User: A tyrosine sits on a strand of profilin, beside a charged helix, in the site facing an 84-residue minibinder.
The profilin target is: MSWQAYTDNLLATNKVDRAVIYSRAGDAAWATSGGMALQPNEIAEIAQGFDNAAGLQSNGLHIQGQKFMLLRADDRSIYGRHDAEGVVCVRTKQTIIIAHYPPTVQAGEATKIVEQLADYLIGVQY
The starting binder is: QYYRAGGYEFETEAQRRIYEQLARNYSPARVRRAVREAERRRRELRRRLGGELPPEIIATRAFREVADEMAFGEFPESEEEAEQ

Predicted complex (target, then binder):
Amino acid sequence: MSWQAYTDNLLATNKVDRAVIYSRAGDAAWATSGGMALQPNEIAEIAQGFDNAAGLQSNGLHIQGQKFMLLRADDRSIYGRHDAEGVVCVRTKQTIIIAHYPPTVQAGEATKIVEQLADYLIGVQY
Amino acid sequence: QYYRAGGYEFETEAQRRIYEQLARNYSPARVRRAVREAERRRRELRRRLGGELPPEIIATRAFREVADEMAFGEFPESEEEAEQ
Repeated sequence: MSWQAYTDNLLATNKVDRAVIYSRAGDAAWATSGGMALQPNEIAEIAQGFDNAAGLQSNGLHIQGQKFMLLRADDRSIYGRHDAEGVVCVRTKQTIIIAHYPPTVQAGEATKIVEQLADYLIGVQY
Repeated sequence: QYYRAGGYEFETEAQRRIYEQLARNYSPARVRRAVREAERRRRELRRRLGGELPPEIIATRAFREVADEMAFGEFPESEEEAEQ
């Protein structure tokens, strides 16, 4: 299955409206759906945040120029929110999955579908 | 091997880290409810997915879902709220 199929399948759930998959280092986008594209500083900020959240705690995270307040960060998951919309970032063995959910979606529904994809990829060594 | 915190034994390091984050942010009573609910969800997920996913992934997923709902304000404050 191609990387594009994974981002397309995320959008097909109707729980996220934009999604991108980066290499784990955050240096290359492997697929994107819904027009999600981060500036180099935005993806670098997120990629570093999985190992050390201090920058995200101080400054939030940024997606296509929009600031999101950090709700949680650990070695696998980074969640951000702006008003009722938000972003879900999950790191696997080889990737970072990033998805945005609109105000009409409950945050827990969006995190579930992204975390489930992450579990699958980890299980097949990605 | 088990990962310990707060008098609990967890199957994965990820579960222990989730517990420690919850213990820093919520009352002991709420954390105890979260651990009980995570165990209930682990059993449900094992019934549904036990042939498809490793048990350690299922165990961690169950606790992560509860912790996420707590962080989003989507986890009931008490059992009374959960029944409504």
How do they meet?

Expert: All structures and binding effects here are computed predictions, not measurements. That tyrosine, target Y79, touches D68 and F72 on the binder's third helix. Along the same helix, binder R61, R64 and E69 form salt bridges with target D119, E115 and K112, respectively. Every edit is to the binder, and each mutant is compared with the reference, the best design so far.

User: What does Q21K/R61K do?

Expert: It is predicted to weaken binding greatly, so the start remains the reference. Binder Q21, on the first helix, only grazes target R72, while R61 lies against target Q116 and pairs with D119. The mutant has no reliable placement. Lysine may poorly mimic arginine's broad tip, but either edit could be responsible.

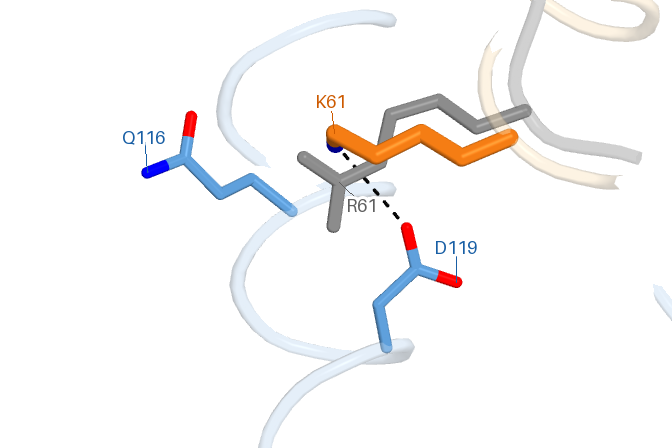
R61K near target Q116 and D119, with the old side chain gray, the new one orange and target residues blue. Here and below, any dashes link polar atoms that lie close in one sampled model; some don't hold up in repeat predictions, and the text doesn't count them.

User: And I57R/R64Y?

Expert: This pair is predicted to impair binding severely and is dropped. In the reference, binder I57 rests on target D119, and R64 touches target R76 and pairs with E115. No dependable complex emerges for the mutant. Tyrosine cannot keep that salt bridge, which may contribute.

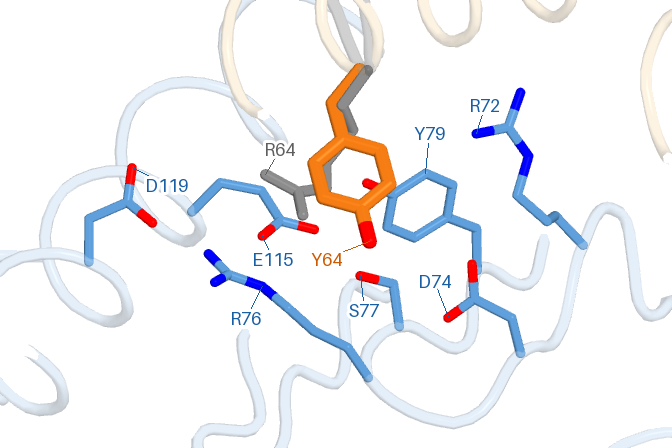
R64Y overlaid on the earlier pose, near target R76, E115 and D119.

User: What about A67R?

Expert: It is predicted to strengthen binding greatly and becomes the reference. On the third helix, alanine scarcely reaches target R72, whereas arginine lies against it. Added contact may outweigh repulsion between the positive charges, though that hardly explains so large a gain.

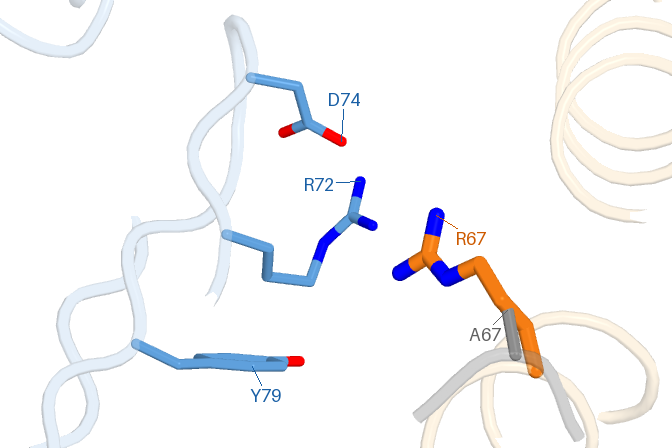
A67R beside target R72, D74 and Y79.

User: How does E65Y fare?

Expert: The edit is predicted to diminish binding sharply, so glutamate stays. Binder E65 leans on target K112, while the mutant cannot be placed with confidence. A bulky, neutral ring probably suits that lysine less than an acid does.

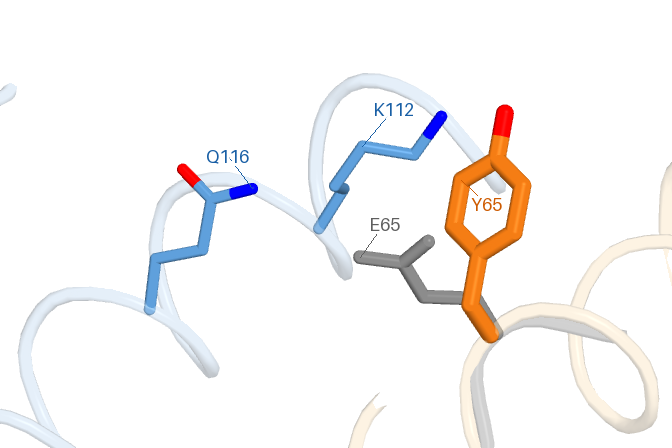
E65Y overlaid on the earlier pose, near target K112 and Q116.

User: What happens with R61E/R67A?

Expert: This mutant is predicted to weaken binding greatly and is set aside. Its bound arrangement is uncertain, but it undoes the helpful arginine beside target R72 and puts an acid where binder R61 pairs with target D119. Both edits plausibly hurt.

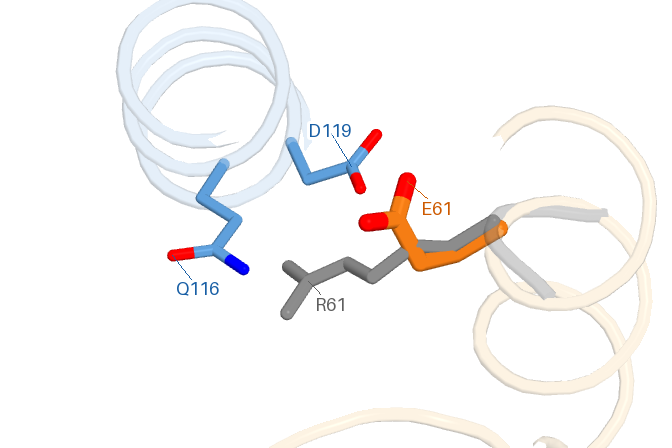
R61E overlaid on the earlier pose, near target Q116 and D119.

User: And A71L/E83A?

Expert: Together they are predicted to boost binding substantially, and both enter the reference. Binder A71 has no consistent partner, but leucine reaches from the third helix onto target R72 and Y79. Binder D68 also gains a hydrogen bond to target T111. Position 83, on the binder's fourth helix, makes no lasting contact either way. Leucine's nonpolar packing is the likelier cause, though no mutant isolates it.

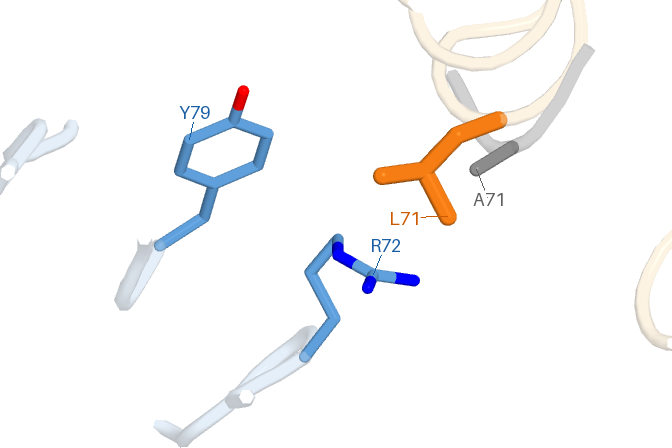
A71L beside target R72 and Y79.

User: What does R61D do?

Expert: It is predicted to impair binding severely, so arginine stays. Aspartate cannot preserve the salt bridge to target D119, and no trustworthy complex results. A short acid probably repels that residue and gives up contact with target Q116.

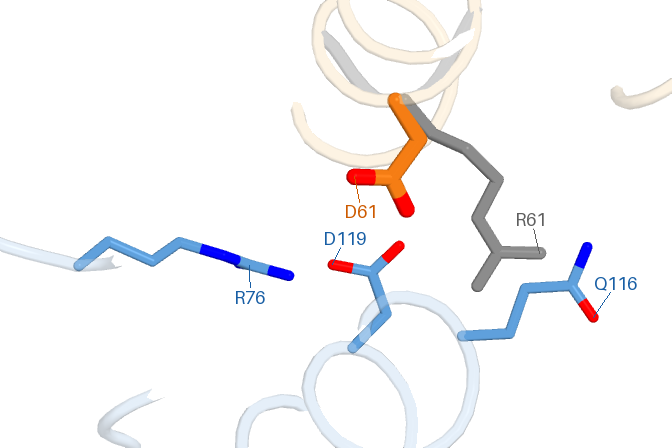
R61D overlaid on the earlier pose, near target R76, Q116 and D119.

User: How about D68Q?

Expert: Glutamine is predicted to diminish binding greatly and is not kept. Like aspartate, it touches and hydrogen-bonds to target Y79, but the bond to target T111 disappears, as does binder E74's bond to the backbone of target A107. Removing a negative charge near target E115 is apparently insufficient; the longer polar side chain may fit poorly.

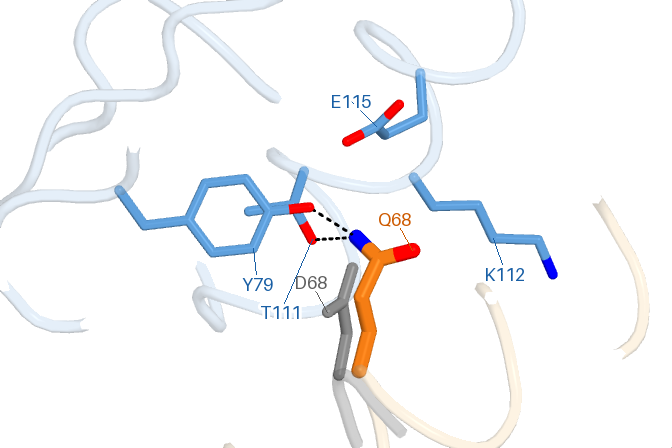
D68Q among target Y79, T111, K112 and E115.

User: And R67Q?

Expert: This edit is predicted to weaken binding, leaving the reference unchanged. Glutamine still touches target R72 and adds a hydrogen bond to it. That target arginine also gains a salt bridge with binder D68 but loses its bond to binder Q21. These contacts don't clearly explain the result.

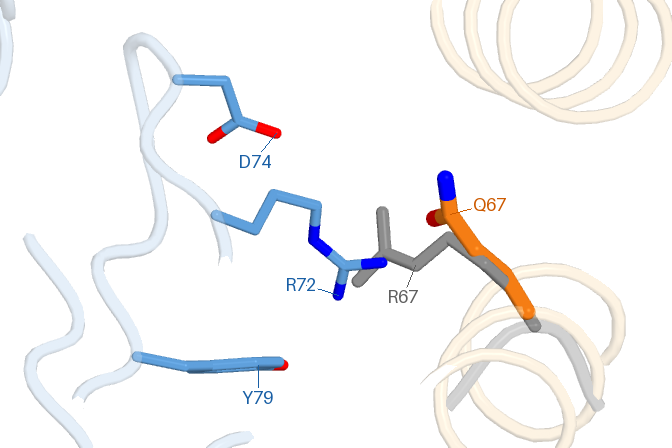
R67Q beside target R72, D74 and Y79.

User: What comes of R67A/D68Y?

Expert: The combination is predicted to impair binding heavily and is discarded. It has no credible placement. Alanine removes the side chain lying against target R72, and tyrosine may crowd the spot where aspartate bonds to target Y79 and T111. Their shares cannot be separated.

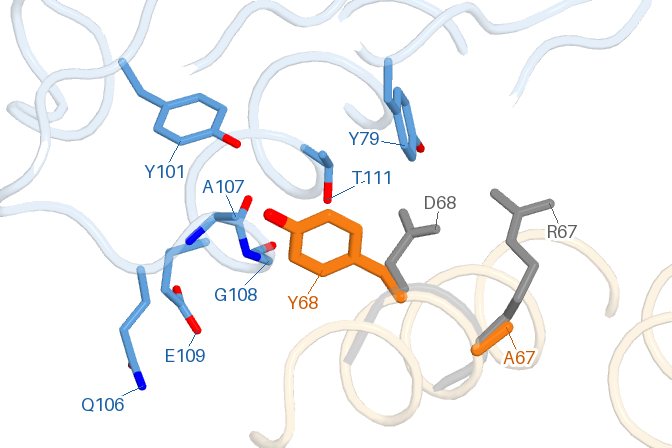
R67A/D68Y overlaid on the earlier pose, near target Y79, G108 and T111.

User: What about D68R?

Expert: Arginine is predicted to weaken binding drastically, so the reference stands. A positive charge might seem to suit nearby target E115, yet no reliable complex appears. The space beside target Y79 and T111 may be too tight for it.

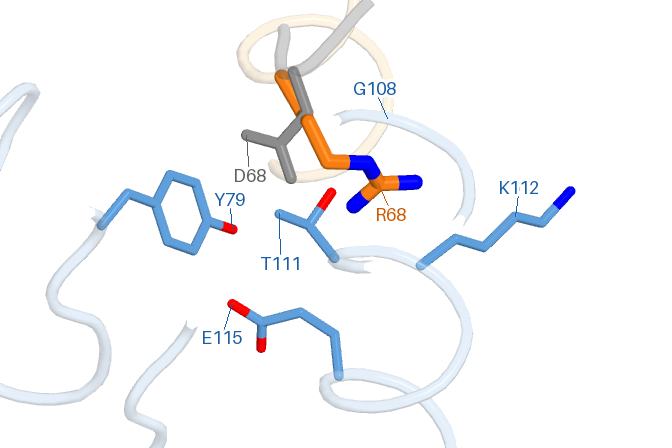
D68R among target Y79, T111, K112 and E115.

User: And D68V?

Expert: Valine is predicted to improve binding and joins the reference. It trades aspartate's hydrogen bonds for packing against target Y79, G108, T111 and K112, suggesting that this spot favors a compact, nonpolar group. Binder I57 now reaches target I122, and binder R67 forms a salt bridge with target D74. Meanwhile, binder F72 loses contact with target T111, and binder E74 loses its backbone bond with target A107.

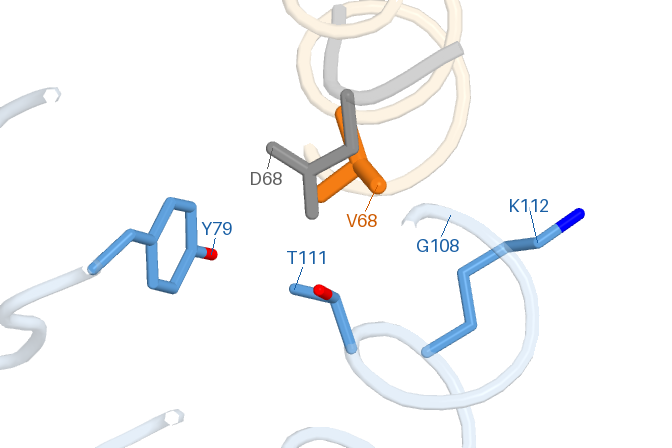
D68V among target Y79, G108, T111 and K112.

User: How does F72G fare?

Expert: It is predicted to diminish binding greatly, so phenylalanine stays. The ring, at the end of the third helix, covers target L71, A107 and G108. Without it the binder's position is unresolved. Glycine presumably leaves that patch bare and may loosen the helix.

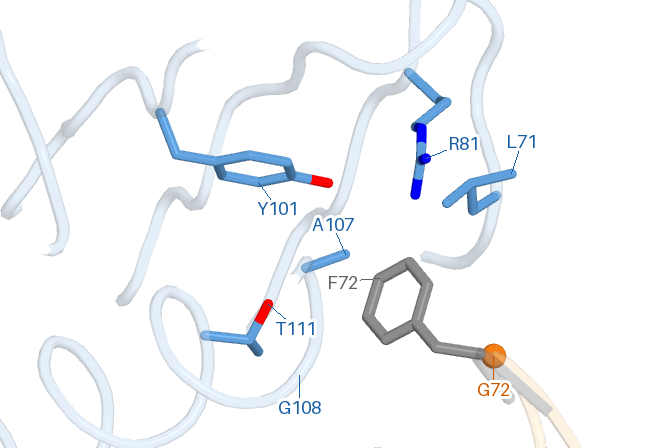
F72G overlaid on the earlier pose, near target L71, A107 and G108.

User: What does R67I/V68N do?

Expert: These edits are predicted to impair binding severely, and neither is kept. Isoleucine loses the salt bridge to target D74 and only brushes target R72. Asparagine hydrogen-bonds to target R72 and Y79 but gives up valine's packing on G108, T111 and K112. Binder E69 also loses its salt bridge to target K112. The new bonds seem not to repay these losses, though neither edit can be blamed alone.

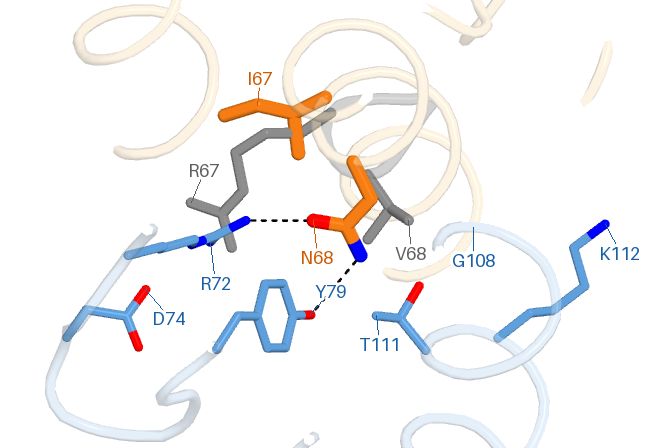
R67I/V68N near target R72, D74, Y79 and T111.

User: And R32E/R67G?

Expert: The pair is predicted to weaken binding sharply and is dropped. Binder R32, on the second helix, has no regular target contact, whereas binder R67 pairs with target D74. The mutant cannot be placed reliably. Glycine, uncharged and unfavorable in helices, is the stronger suspect, but its effect is not isolated.

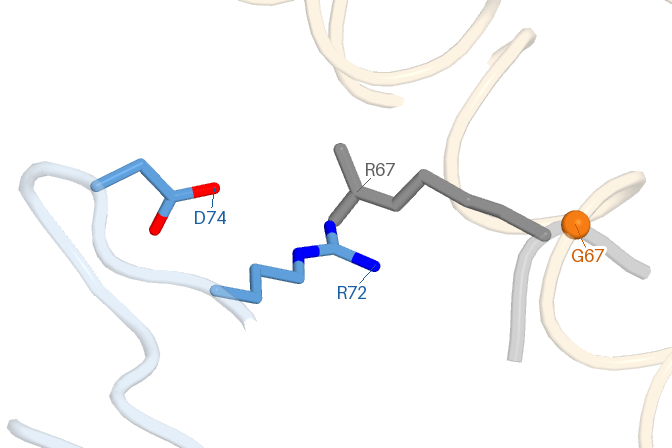
R67G beside target R72 and D74.

User: What about F72S?

Expert: Serine is predicted to diminish binding greatly, so the reference holds. No convincing complex emerges. A small hydroxyl side chain probably cannot replace the ring over target L71, A107 and G108.

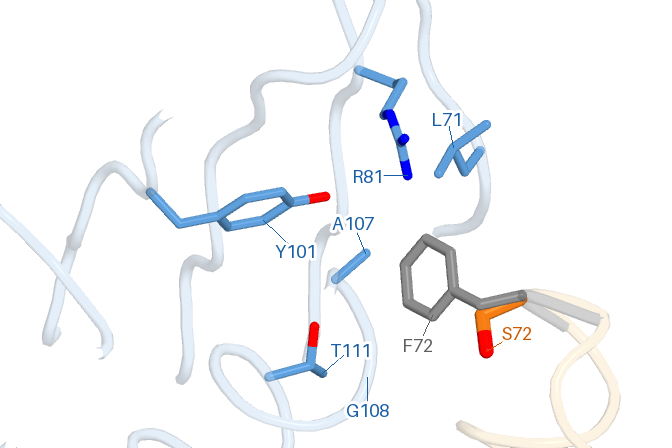
F72S overlaid on the earlier pose, near target L71, A107 and G108.

User: Which design is best overall?

Expert: The mutant carrying A67R/D68V/A71L/E83A, a set predicted to strengthen binding greatly over the start. Its sequence is: QYYRAGGYEFETEAQRRIYEQLARNYSPARVRRAVREAERRRRELRRRLGGELPPEIIATRAFREVRVEMLFGEFPESEEEAAQ

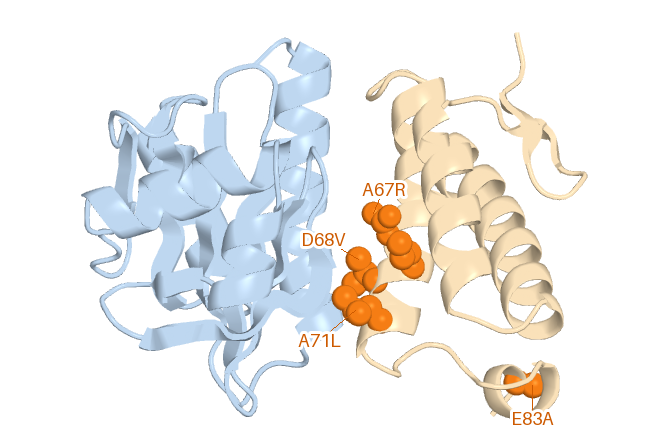
The final complex, with profilin pale blue, the binder pale orange and side chains differing from the start as orange spheres.

User: What does profilin want from a binder?

Expert: The predictions favor a helix combining nonpolar packing with salt bridges. On the binder, that means compact valine at 68 between target Y79 and the neighboring helix, leucine at 71 over target R72 and Y79, and phenylalanine at 72 against target L71, A107 and G108. Binder arginines at 61, 64 and 67 meet target D119, E115 and D74, while glutamates at 65 and 69 flank target K112.

They disfavor acids at binder position 61, tyrosine at 65, replacing arginine at 67, long polar side chains at 68 and tiny ones at 72. A new hydrogen bond or one less like-charge pairing does not by itself promise stronger predicted binding.